Recognition of a BLUF domain-containing protein by an antibody Fv

The site on this BLUF domain-containing protein from Paracoccus posed a problem of mixed chemistry. Its helices and connecting loop set aromatic rings and valines among arginines and aspartates, so a binder had to cover nonpolar surface while accommodating both signs of charge. All structures and binding outcomes described here were computer predictions rather than measurements.

Target sequence: MECAFLLYKSRTGVQPRSAECSDILASARRRNEELHLSGYLHLEDGQFYQWLEGPEAALNQVAALIEADPRHYDMTYLWRGTQPQRMFGDWHMGFGSADPGTLFDWVVRSGVTVGDVAGFARGLLGFMLAGARQQQG

Starting Fv: VH: QVQLQQSAAELARPGASVKMSCKASGYTFTEHFMHWVKQRPGQGLEWIGYIDPSTGYTEYNQNFKDKTTLTADKSSSTAYMQLNSLTSEDSAVYYCARPDPENKRDYWGQGTLVTVSA VL: DIVLTQSPASLAVSLGQRATISCRASESLLFNGVNYLNWFQQTPGQPPKLLIYGASKLASGVPARFSGSGSGTDFSLNIHPMEEDDTAMYFCQQALDYPMTFGGGTKLEIK

In silico complex, binder last:
Amino acid sequence: MECAFLLYKSRTGVQPRSAECSDILASARRRNEELHLSGYLHLEDGQFYQWLEGPEAALNQVAALIEADPRHYDMTYLWRGTQPQRMFGDWHMGFGSADPGTLFDWVVRSGVTVGDVAGFARGLLGFMLAGARQQQG
Amino acid sequence: QVQLQQSAAELARPGASVKMSCKASGYTFTEHFMHWVKQRPGQGLEWIGYIDPSTGYTEYNQNFKDKTTLTADKSSSTAYMQLNSLTSEDSAVYYCARPDPENKRDYWGQGTLVTVSA
Amino acid sequence: DIVLTQSPASLAVSLGQRATISCRASESLLFNGVNYLNWFQQTPGQPPKLLIYGASKLASGVPARFSGSGSGTDFSLNIHPMEEDDTAMYFCQQALDYPMTFGGGTKLEIK
């Protein structure tokens, strides 16, 4: 069974160590467990970056909820599609945050430029996977 | 140990094609982009392009787009670069390189020398 | 294409002294607070090796005697103290826009 996925960015006033951020994560993890979704949320420089994956119908329902969530704005999808299997199967919602510029430093070291939208999305996935691995070990 | 082992030097005639390889070991081949770089003797470095081995997606320097084809074979963990319609300007060392942003370093193959001679 | 101009083309420095290599970009490499400039070292007969990324950040395993500075269009690589192993070609490289480009290189030698 193929796994649907999405990747988006958005702007937010939420701070990484705030109660609001903790509430977002707790809610996301509960919902993802119930709906068999997995993913990773990165917060840096007033922006959310999120990968979500799982059953297509569930993913579309949660995407609609994310689009309506007032805790962020200016949401832009970077990548959507299907894939053979999950990338974050061990995570209902992984989380990371970093100082401004950390993501861009990492993506540039992947060998992509600012204007390479497809390369950026792929590099961002790699960044999130590295973050998840570092938290496990 | 991460290693990038490139194929042997090539001697070719003008107008011919060559296909060189870059065999990766010591890491998960599909998790990292593979870049290719040209270096002519006494000249600087030129970026050719990259391939994402997981999807086959490529980006090319426009100057090389009609000259080169980048491919990858997941089953053998090998990236390939084919050069077409060779001229003397294609005589150079060609490197494959794998950035490793997680570990803040890079890995390079030893280079493949291509010599185009009439 | 973004042109990178390195100077000097060749530099000889006494052991223990400071070597400074300049890289000037034809347009600003600063985007969202990040400078998209890297420095590479290439010893004779070897492939290039990453030294500095993001203008000033040391790559893994690079000695602290290497440092990078600058922003926008003007960047420098410093080596202090100069050691015998530092004899090499040095290249700056921009990753802001395609095609990614390199400076012409600086040959660094022991005086």

Binder residues carry the prefix HC (heavy chain) or LC (light chain), and unprefixed residues belong to the target. Numbering is sequential along each chain and follows no antibody scheme. Each design was made from, and compared with, the best one so far, called the template.

The first design carried HC P101->I, at a CDR-H3 proline that lay against W106 and R109. Once the replacement was made, the binder was predicted to grip far more loosely than the template. No reliable pose emerged. The loop may have depended on proline's compact ring and restricted backbone.

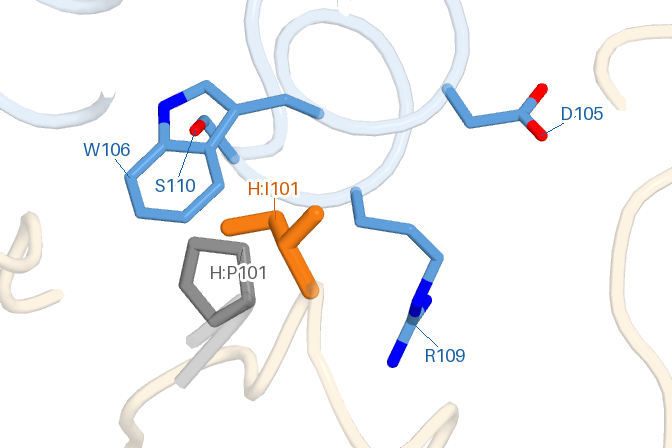
HC P101->I beside W106, R109 and S110, with the old side chain gray, the new one orange and target residues blue. Here and below, any dashes link polar atoms that lie close in one sampled model; the text goes by what most predictions agree on, which may be fewer bonds.

The second design combined HC E102->Y, LC F31->L and LC K57->R. The glutamate had touched A130 and formed a salt bridge with R133, the phenylalanine had met V114, and the lysine had paired with D105. With these in place, the modelled binder held the target more loosely. Its placement was uncertain, and losing the charge opposite R133 was only one possible cause.

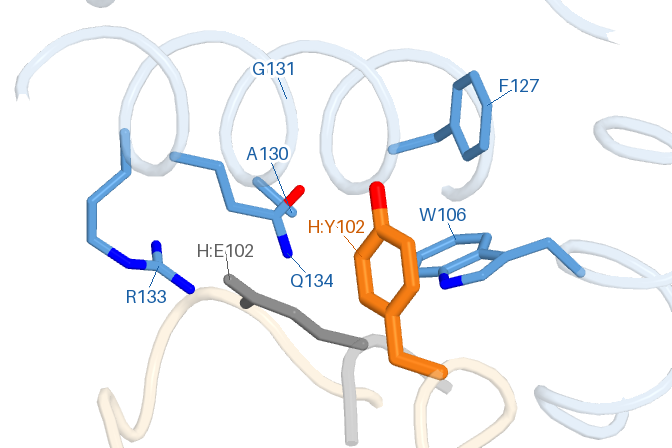
HC E102->Y with W106, A130 and R133.

Next came HC E31->W, HC E102->M and LC Y36->K. Both glutamates had paired with R133, while the tyrosine had rested on V108 and V114. The combination was a large loss for predicted binding. The complex could not be modelled with confidence. Removing both partners of R133 and putting a charge beside the valines were each plausible liabilities.

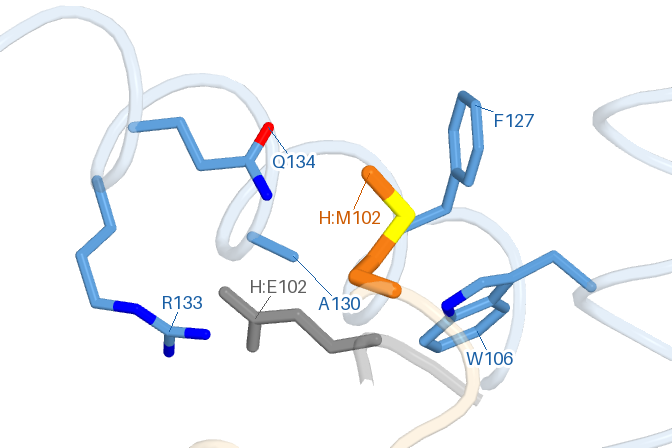
HC E102->M near W106, A130 and R133.

LC Y36->F removed only the hydroxyl from that same CDR-L1 tyrosine over V108 and V114. This variant's computed grip was far tighter than before, and it became the template. The ring kept both valines and also reached F104 and V107. Elsewhere, LC F31 met F104, HC K104 met R109, and HC H35 moved its hydrogen bond from the backbone of S110 to that of G111. A hydroxyl is costly to bury without a partner, so its removal probably let the ring settle into the nonpolar patch.

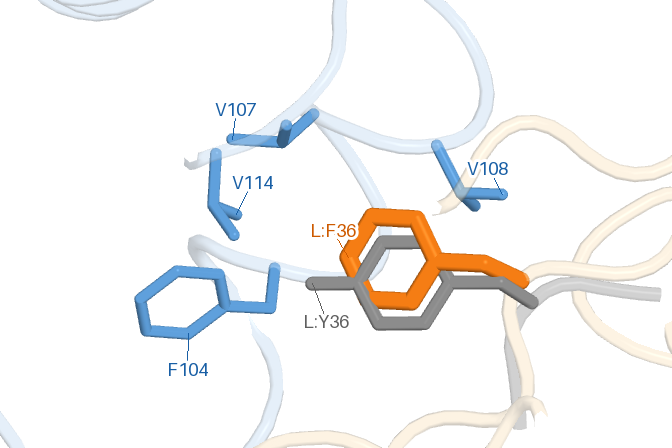
LC Y36->F among F104, V107, V108 and V114.

The fifth design joined HC F33->S, HC E102->Y and LC Y53->E. The phenylalanine had covered V112, G119 and R122, the glutamate had contacted W106, A130 and R133, and the tyrosine had leaned on R109. The prediction was a severe impairment. No dependable arrangement was found, perhaps because two packing rings and a salt-bridging charge disappeared together.

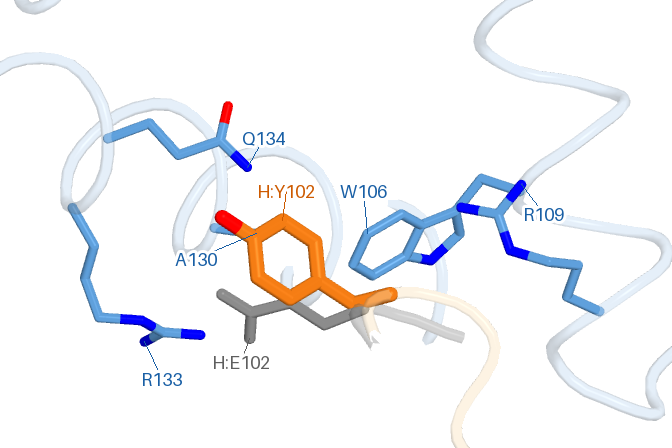
HC E102->Y laid onto the template's pose, with W106, A130 and R133.

HC E59->G deleted a CDR-H2 side chain that touched D116 despite their shared negative charge. When binding was computed, the replacement hurt it. Glycine made no lasting contact, and among several nearby shifts HC D52 lost its salt bridge to R122. Added backbone freedom may have unsettled the loop, outweighing any relief of repulsion.

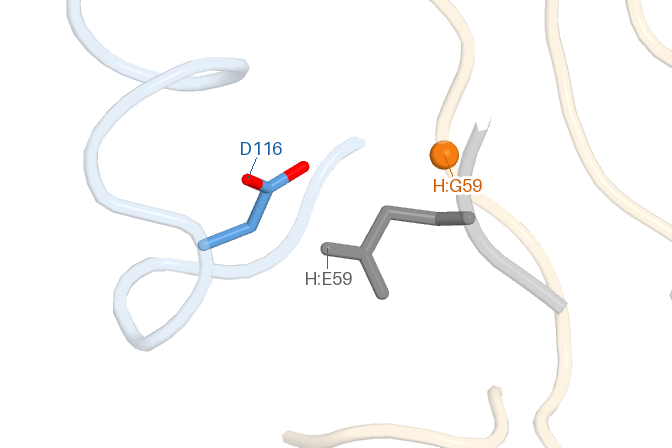
HC E59->G opposite D116.

The seventh design carried HC Y57->F, HC P99->T and LC F36->K. The tyrosine had touched A118, the proline S110, and the phenylalanine the patch around V108. Once these replacements were made, the expected grip was far looser than the template's. No trustworthy pose resulted. Lysine again seemed ill suited to the nonpolar patch, although it was never tested alone.

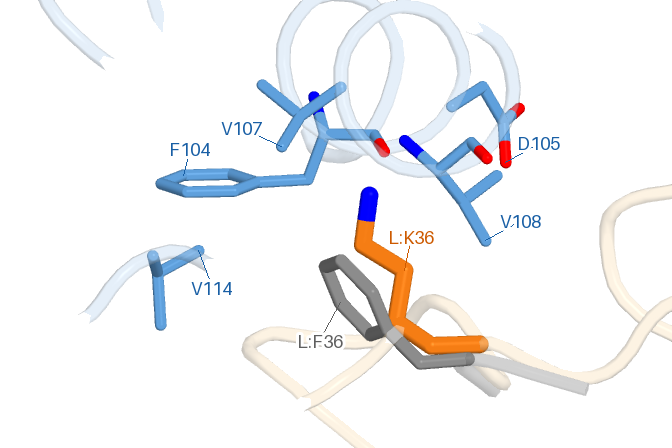
LC F36->K laid onto the template's pose, with F104, V107, V108 and V114.

HC P99->M changed only the CDR-H3 proline that touched S110. With methionine there, the binder was predicted to bind about as before, and the template was retained. Methionine also touched S110, while HC Y50 lost contact with V112. This position apparently did not require proline's ring, but gained nothing from a longer side chain.

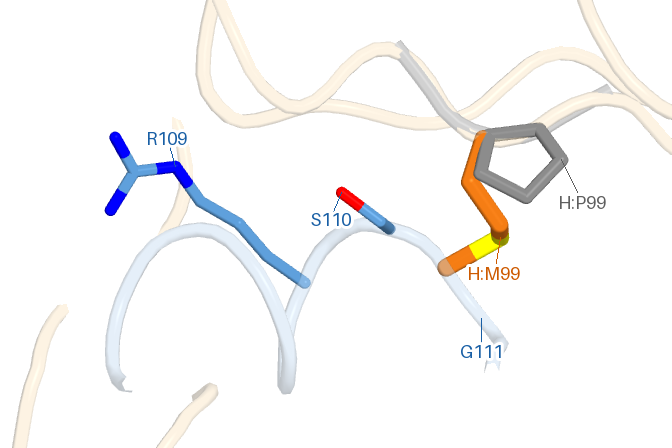
HC P99->M beside R109, S110 and G111.

HC P101->Y replaced the other proline in that loop, which now lay against W106, R109 and S110 and hydrogen-bonded to R109 through its backbone. The replacement was a large loss for computed binding. The binder found no well-defined position. Since isoleucine had fared similarly, the likely difficulty was extra bulk or a changed loop shape.

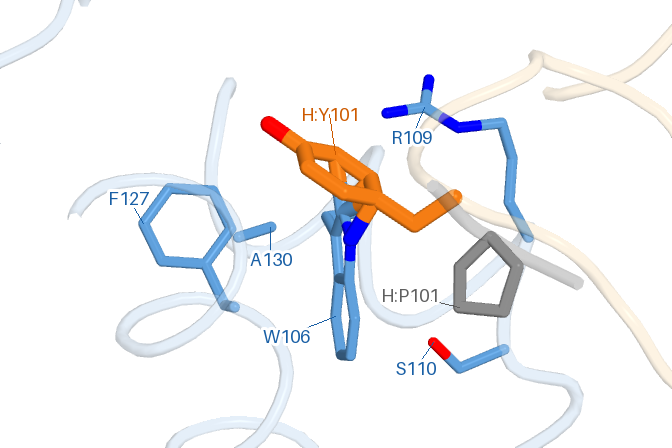
HC P101->Y with W106, R109, S110 and F127.

The tenth design combined HC T30->L, LC Y53->I and LC L96->H. The threonine had made no stable contact, the framework tyrosine had rested on R109, and the leucine had grazed T113 and V114. This variant's predicted grip was far looser than before. The new leucine stayed clear of the target, isoleucine still met R109, and histidine lay against V114 with a hydrogen bond between their backbones. HC E31 regained its salt bridge to R133, while HC F33 lost G119 and HC H35 lost its bond to G111. These exchanges did not explain so large a decline.

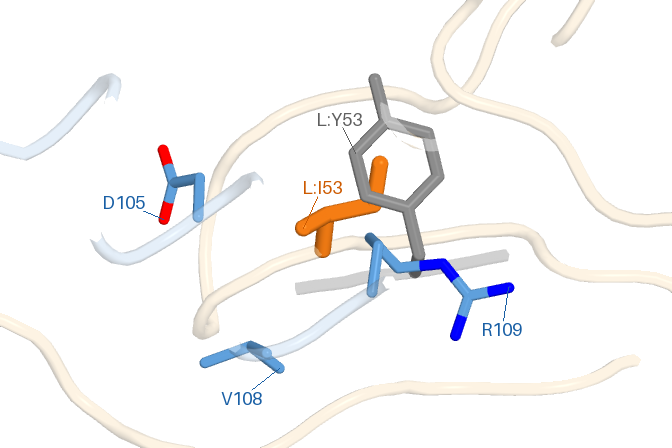
LC Y53->I near D105, V108 and R109.

HC T55->D altered a CDR-H2 threonine that had no persistent target contact. The prediction was a large improvement, and this design became the template. Aspartate formed a salt bridge with R122. HC Y57 also met that arginine and LC N38 bonded to the backbone of V108, although LC Y98 lost its hydrogen bond to D116. A second carboxylate near HC D52 probably complemented the arginine's charge more fully.

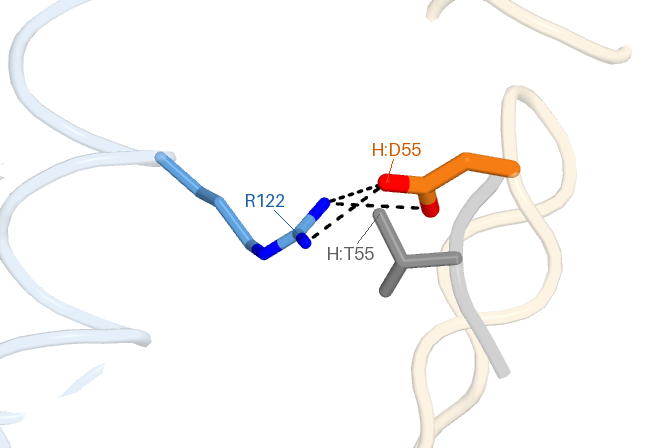
HC T55->D and R122.

The twelfth design carried HC F33->E, HC P101->Y and LC Y98->R. The phenylalanine had covered V112 and R122, and the proline W106, R109 and S110. The tyrosine had touched T113 and D116 and bonded to the backbone of G111. Binding was computed for the combination, which hurt it badly. No credible pose was obtained. The proline replacement, already damaging alone, may have been sufficient cause.

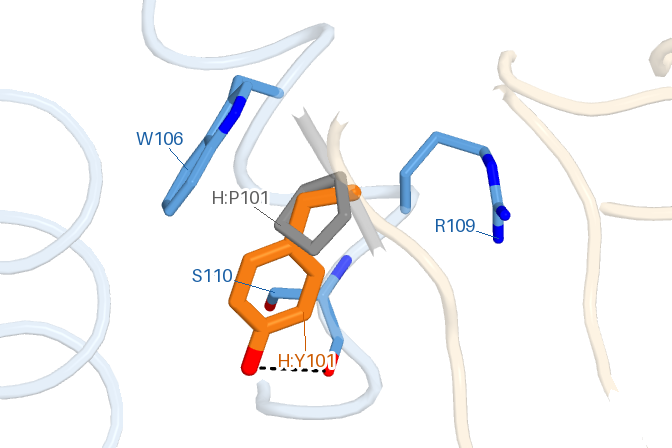
HC P101->Y beside W106, R109 and S110.

Another design joined HC Y57->R, LC N32->W and LC Y53->D. The HC tyrosine had touched A118 and R122, the asparagine F104, and the LC tyrosine V108 and R109. Once these were replaced, the binder was expected to grip far more loosely than the template. Arginine paired with D116 but stood near the positive R122, tryptophan reached Q47 and F104, and aspartate kept only R109. HC P101 lost its backbone bond to R109, and LC F31 left F104. Charge repulsion and lost aromatic packing may both have contributed.

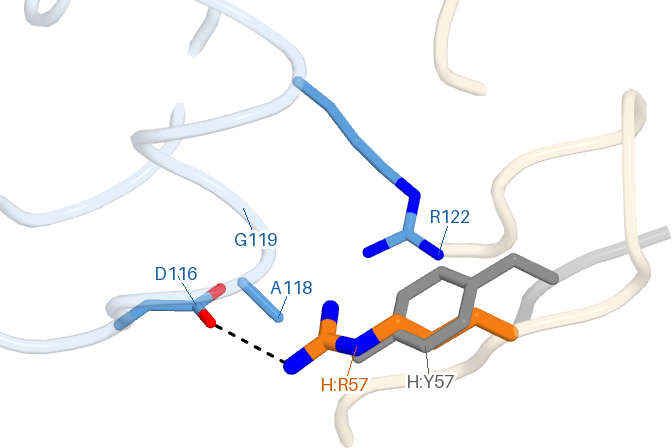
HC Y57->R among D116, A118 and R122.

The fourteenth design combined LC N32->R, LC L96->Y and LC Y98->N. The asparagine had touched F104, the leucine had held V114 by packing and a backbone hydrogen bond, and the tyrosine had contacted G111, T113 and D116. With these adopted, the modelled binder held the target more tightly and became the template. Arginine retained F104, the new tyrosine preserved both interactions with V114, and the new asparagine only brushed T113. LC Y53 gained a hydrogen bond to R109 and HC F33 regained G119, while the bonds from HC H35 to G111 and LC N38 to V108 lapsed. A modest reseating of the interface may have helped, but no single replacement could be credited.

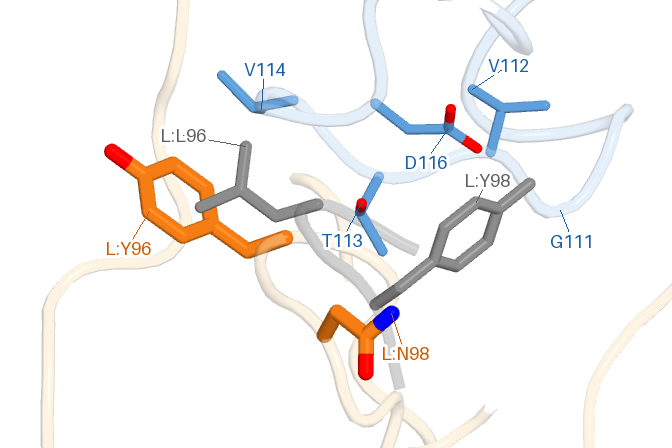
LC L96->Y and LC Y98->N with G111, T113, V114 and D116.

This design was the best overall, with a confidently modelled interface and far better predicted binding than the starting Fv. It carried HC T55->D, LC N32->R, LC Y36->F, LC L96->Y and LC Y98->N.

Final Fv: VH: QVQLQQSAAELARPGASVKMSCKASGYTFTEHFMHWVKQRPGQGLEWIGYIDPSDGYTEYNQNFKDKTTLTADKSSSTAYMQLNSLTSEDSAVYYCARPDPENKRDYWGQGTLVTVSA VL: DIVLTQSPASLAVSLGQRATISCRASESLLFRGVNFLNWFQQTPGQPPKLLIYGASKLASGVPARFSGSGSGTDFSLNIHPMEEDDTAMYFCQQAYDNPMTFGGGTKLEIK

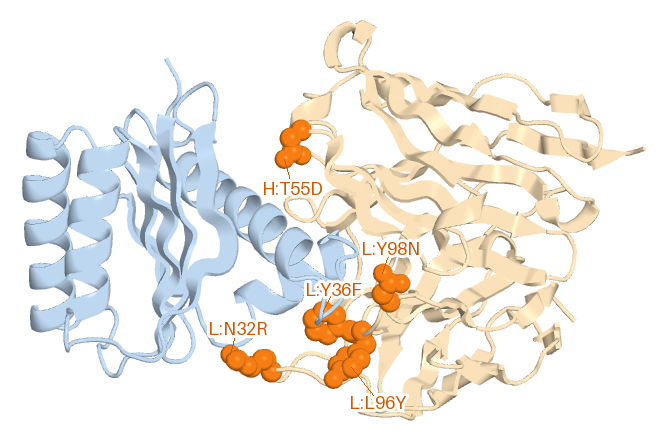
The whole final complex, with the target pale blue, the binder pale orange and side chains that differ from the start as orange spheres.

The predictions most clearly favored a hydroxyl-free ring, LC F36, against F104, V107, V108 and V114, and a carboxylate, HC D55, joining HC D52 at R122. They also favored keeping the compact HC P101 against W106 and R109, whereas HC P99 tolerated methionine. Support was less direct for the acidic HC E102 opposite R133 and for the rings of HC F33, HC Y57 and LC Y53 against the target's arginines, since these were replaced only in combinations. LC R32, LC Y96 and LC N98 were likewise favored only as a set. The changes to avoid were bulky replacements of HC P101, glycine in place of HC E59 and, more tentatively, a positive charge in place of LC F36 or beside R122.